Interviewer: The surface this binder covers, on a bacterial ABM domain-containing protein, comprises a helical face, a glycine-rich loop and the strand that follows.

The target is: MTAFNVVRFKVKAGMEDIFLDAHRNIAAAWPGMRHANIVKTGEGRYCIIVEWESMEALAAARPQMIATLDSFREALEDLGGGLGVTDPVAGSVVLSLK

The starting minibinder is: SVEAEIRRLVRRFVRRNPEQVREVLRVRGLSVDGSPSARIDGNRITIRISSPGMTIEVLAEDPSRESLVAAARRALRNEFVSGMDEPVRFD

Folding the sequences together gives this model.
Amino acid sequence: MTAFNVVRFKVKAGMEDIFLDAHRNIAAAWPGMRHANIVKTGEGRYCIIVEWESMEALAAARPQMIATLDSFREALEDLGGGLGVTDPVAGSVVLSLK
Amino acid sequence: SVEAEIRRLVRRFVRRNPEQVREVLRVRGLSVDGSPSARIDGNRITIRISSPGMTIEVLAEDPSRESLVAAARRALRNEFVSGMDEPVRFD
Repeated sequence: MTAFNVVRFKVKAGMEDIFLDAHRNIAAAWPGMRHANIVKTGEGRYCIIVEWESMEALAAARPQMIATLDSFREALEDLGGGLGVTDPVAGSVVLSLK
Repeated sequence: SVEAEIRRLVRRFVRRNPEQVREVLRVRGLSVDGSPSARIDGNRITIRISSPGMTIEVLAEDPSRESLVAAARRALRNEFVSGMDEPVRFD
């Protein structure tokens, strides 16, 4: 079953290139990753949206996701409320509209 | 103290969710050693789980006990389960 993970970030001013560069090579190397996009949602605010072949593929990618996050963690601001530097959500598709 | 409450919360989390904790520490080249610690400075919470290496630092909404405990719970879930719909135990 198709799955998605979505992560929101706030990036420190002047560190946007570090943040974006950390993501440039992930799409080709990760098993089961389909479409992956980073969108800008506001000043310094970004969201990565990743489609996966399954929840199992997403779960199996966790070591690579942790290593990638750690490589750019210094570019991120705390989001508050106990979130730290990431606001993640993930799940399986329950309705496909297109 | 709130620090002692959060330290107990962290210890319970590690005990109740050993696979999730071990996996994250392993990826970072760390292992669980010693007792976890927690420090509070206003609304900032610093949690250490292994020595040396893994520190979780988060901001609560405000410095109240309720907000600090809620933030510590969210930080543990966020760091070790990362938004997946996977149950975690705090009891």

What is the evidence?

Designer: Every structure and outcome here is a computational prediction, not a measurement.

Interviewer: Would A75V give me a better binder?

Designer: Yes, by prediction, so it becomes the parent. In the binder's third helix, alanine's backbone hydrogen bond to target G82 disappears, and valine only grazes that loop. Elsewhere, binder E23 gains a salt bridge to target R62, but other contacts vanish, leaving the benefit unexplained.

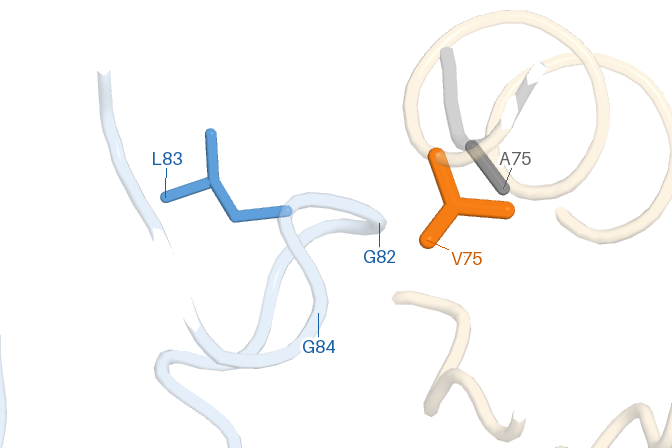
A75V beside target G82, L83 and G84, with the old side chain gray, the new orange and target residues blue. Each close-up shows one of several predicted models, with close polar atoms joined by dashes; the text counts only contacts that most of the models share.

Interviewer: Is binding impaired by E23M/V81M?

Designer: No, predicted binding improves, and both substitutions join the parent. In the second helix, M23 trades the salt bridge for packing against target R62, P63 and I66, a plausible fit for a flexible, nonpolar side chain. Loop position 81 merely brushes target R62 before and after. Binder Q20 and S82 gain hydrogen bonds to that arginine. Neither substitution can be credited alone.

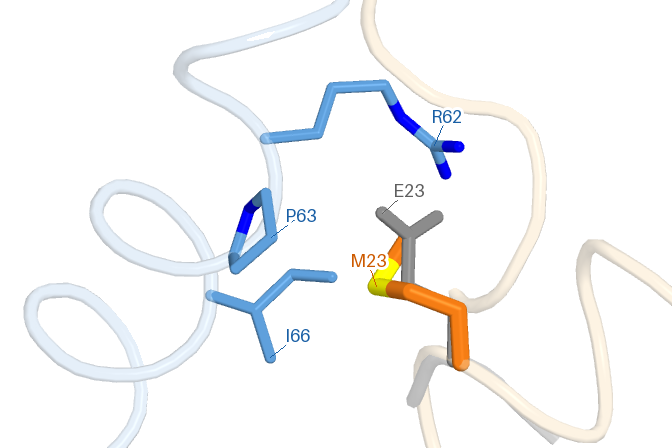
E23M with target R62, P63 and I66.

Interviewer: Is N78T going to bind worse?

Designer: Yes, it is predicted to. The binder's third-helix asparagine hydrogen-bonds to the backbone of target L83 and T86. Threonine keeps only the L83 bond, perhaps because it is too short to bridge both.

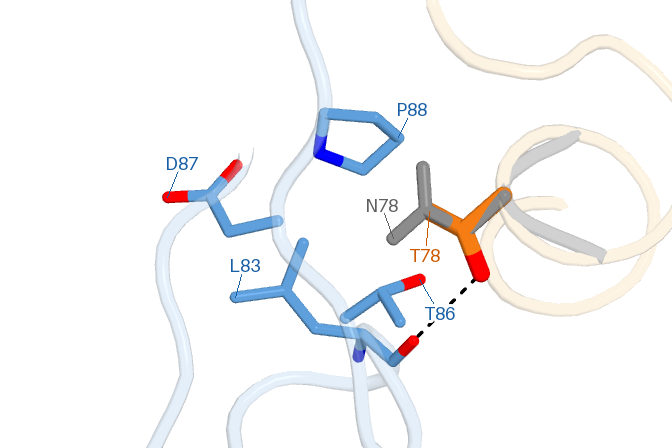
N78T with target L83, T86, D87 and P88.

Interviewer: Would L59Q/E79K be an improvement?

Designer: No, predicted binding is far worse, with no reliable bound arrangement. In the parent, third-strand L59 contacts target D78 and G82, and third-helix E79 forms a salt bridge with target R73. Lysine would put like charges together, though this pair cannot isolate that effect.

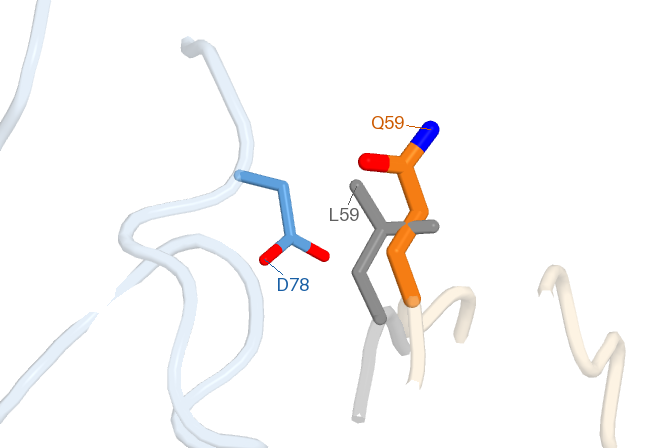
L59Q near target D78.

Interviewer: Does A71F/N78D impair binding?

Designer: Yes, severely in the model, and the binder shifts. Third-helix A71 skims target G82, whereas phenylalanine finds no stable contact. Aspartate at 78 loses the bonds to target L83 and T86, contacting R73, G84 and V85 instead. It lacks asparagine's hydrogen-bond donor, but the bulky phenylalanine may also be responsible.

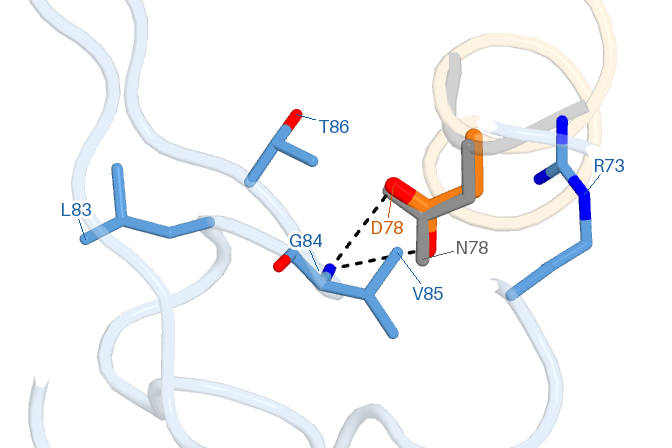
N78D with target R73 and L83 through T86, the old binder overlaid on the new pose.

Interviewer: Will N78Q bind worse?

Designer: Yes, far worse by prediction, with no dependable pose. Glutamine keeps the amide but adds a carbon, suggesting that bonding to the target backbone requires asparagine's particular reach.

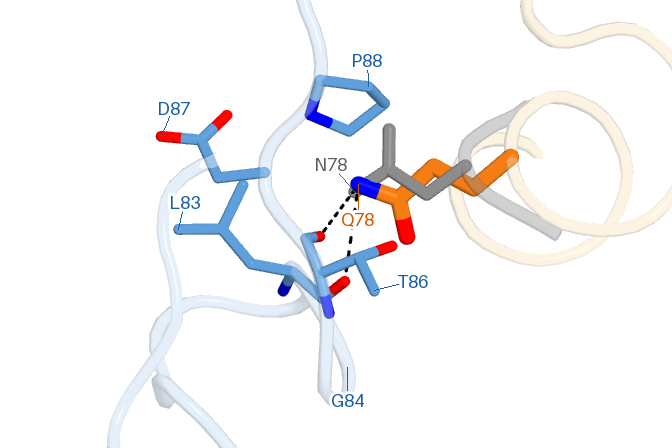
N78Q with target L83, G84, T86, D87 and P88.

Interviewer: Would ordering E57A/F80E get me a better binder?

Designer: No, a much worse one is predicted, and its placement is uncertain. Third-strand E57 only grazes target D78 and G84, while third-helix F80 bonds to target R62 through its backbone. Those contacts don't explain the loss, although removing an aromatic ring might disturb the binder's own packing.

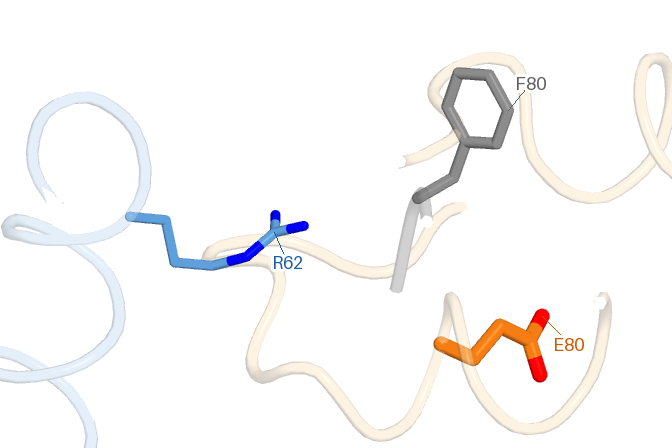
F80E near target R62, overlaid on the parent's pose.

Interviewer: Is binding impaired by D85Y?

Designer: Yes, the prediction is far worse. This binder loop position packs against target M55, and tyrosine also reaches A59. However, binder Q20 loses target R62, M23 loses target I66, and V58 loses target G84. Accommodating the ring may cost better contacts elsewhere.

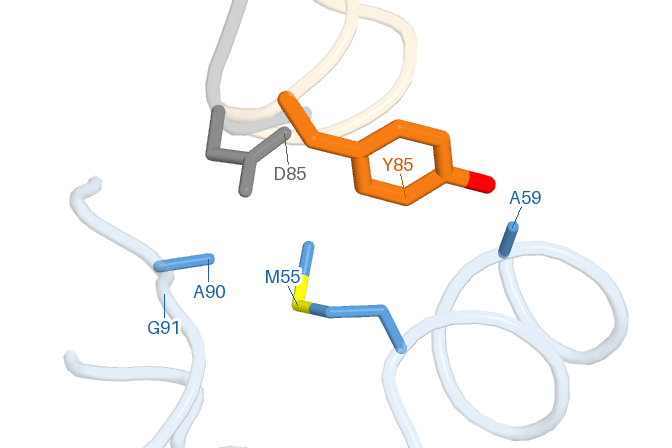
D85Y with target M55, A59, A90 and G91.

Interviewer: Is L59K/S82G going to bind worse?

Designer: No, about equally in the model, so the parent stays. Lysine preserves leucine's backbone bonds to target D78 and G82, and its packing on D78. In the binder's loop, glycine gives up serine's hold on target R62 and P88, while neighboring G83 gains a backbone bond to target A90, possibly compensating.

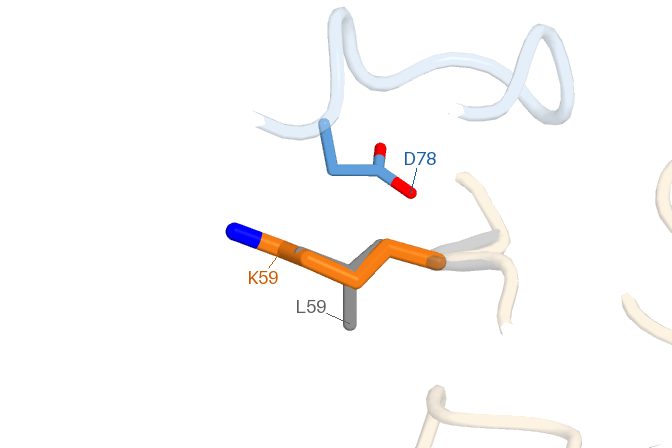
L59K beside target D78.

Interviewer: Would L59P be better?

Designer: No, it is predicted to be far worse. Proline still packs on target D78, but both backbone bonds disappear. It has no amide hydrogen and constrains the strand, so the backbone probably matters most here.

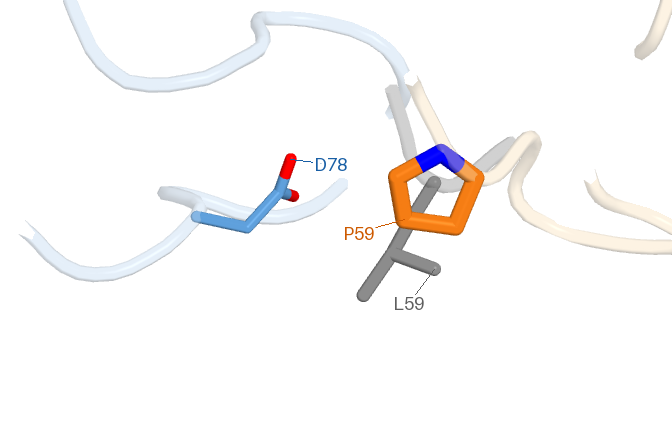
L59P beside target D78.

Interviewer: Does M84E impair binding?

Designer: Yes, predicted binding weakens. The binder's loop methionine lies against target R62. Glutamate contacts target G91 instead, forming no salt bridge, and binder Q20 and S82 lose their bonds to R62. Offering an opposite charge apparently isn't enough.

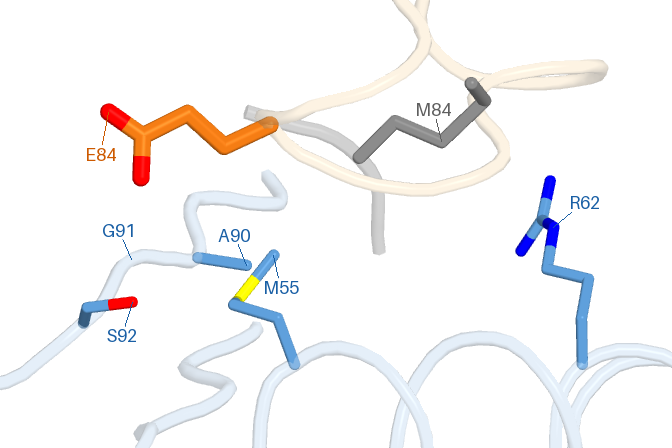
M84E with target M55, R62, A90, G91 and S92.

Interviewer: Will R28Q/E79R bind worse?

Designer: Yes, much worse by prediction, with no convincing placement. The substitutions remove the charges behind two salt bridges, second-helix R28 to target D70 and E79 to target R73. Their separate costs are unknown.

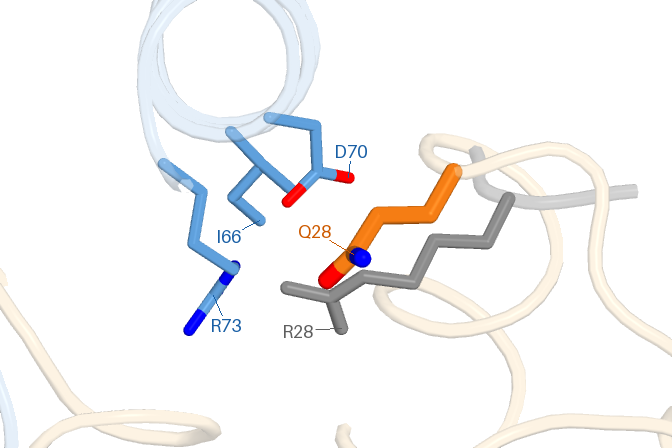
R28Q with target I66, D70 and R73, overlaid on the parent's pose.

Interviewer: Would E79A give me a better binder?

Designer: No, a far worse one is expected, again without a trustworthy pose. Simply removing the carboxylate suffices, which suggests that the salt bridge to target R73 anchors the binder. That also fits the lysine and arginine variants.

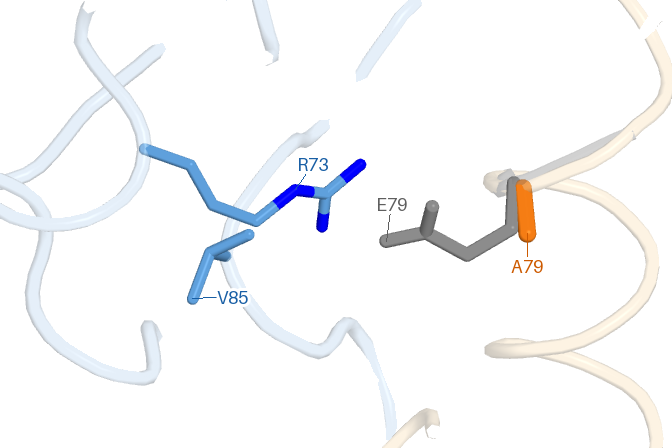
E79A with target R73 and V85, overlaid on the parent's pose.

Interviewer: Is binding impaired by R74K/M84Y?

Designer: Yes, greatly in the prediction, and the binder moves. Third-helix R74 bonds to the backbone of target G81 and packs on G82 and L83. Lysine instead forms a salt bridge with target D78. Tyrosine leaves target R62 for N5, V7 and M65. The new contacts seem not to repay the lost ones, and either substitution could drive the shift.

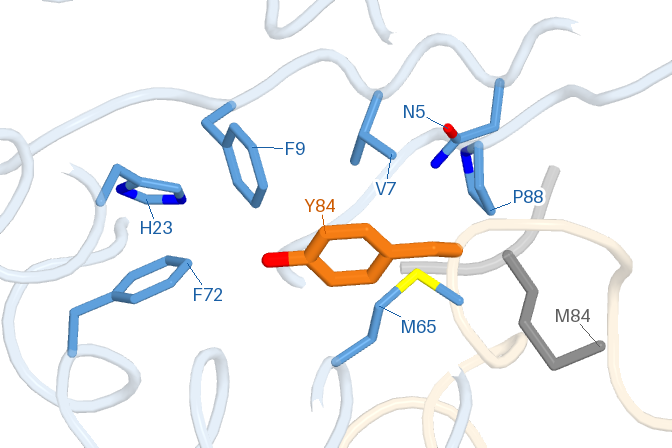
M84Y with target N5, V7, F9, H23, M65, F72 and P88, the old binder overlaid on the new pose.

Interviewer: Is A60T going to bind worse?

Designer: Yes, according to the model. Both residues at this binder loop position scarcely reach target G82, so the effect may be indirect. Binder R74 loses its packing on target G82, and binder S82 loses target R62 and P88.

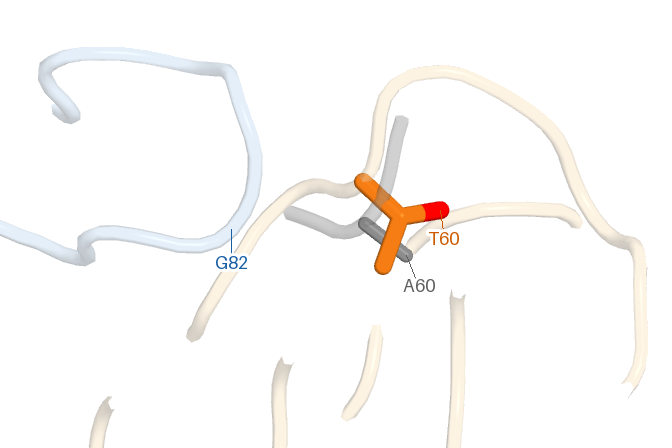
A60T near target G82.

Interviewer: Would A71S be an improvement?

Designer: No, it is predicted to be equivalent, and the parent stays. Alanine brushes target G82, and serine brushes G81 too. Either small side chain seems to fit.

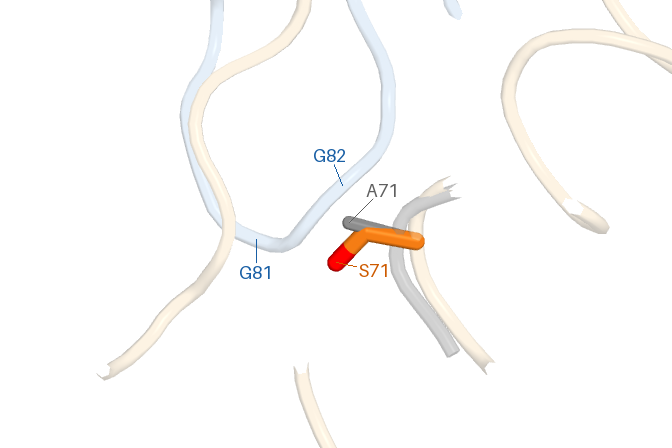
A71S near target G81 and G82.

Interviewer: Which design comes out best?

Designer: A75V/E23M/V81M, which is predicted to bind far better than the start, with a confidently modelled interface.

Its sequence is: SVEAEIRRLVRRFVRRNPEQVRMVLRVRGLSVDGSPSARIDGNRITIRISSPGMTIEVLAEDPSRESLVAAARRVLRNEFMSGMDEPVRFD

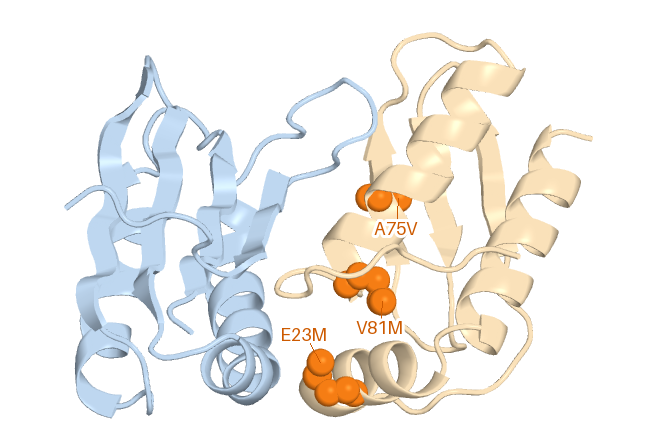
The final complex, with the target pale blue, the binder pale orange and substituted side chains as orange spheres.

Interviewer: What does this target want from a binder?

Designer: The predictions favor an acidic residue at binder position 79 facing target R73, and asparagine at 78 bridging the backbone of target L83 and T86. Position 59 needs a backbone free to bond with target D78 and G82, with leucine or possibly lysine as its side chain.

The best model also sets nonpolar binder residues 23, 24 and 27 against the patch around target P63 and I66, with binder R28 at target D70 and binder R74 on the glycine-rich loop, though none of these is tested alone. The predictions favor keeping valine at binder position 75, methionine at 84 and small residues at 60 and 71. They disfavor proline at 59, glutamate at 84, tyrosine at 85, and losing either the asparagine at 78 or the negative charge at 79.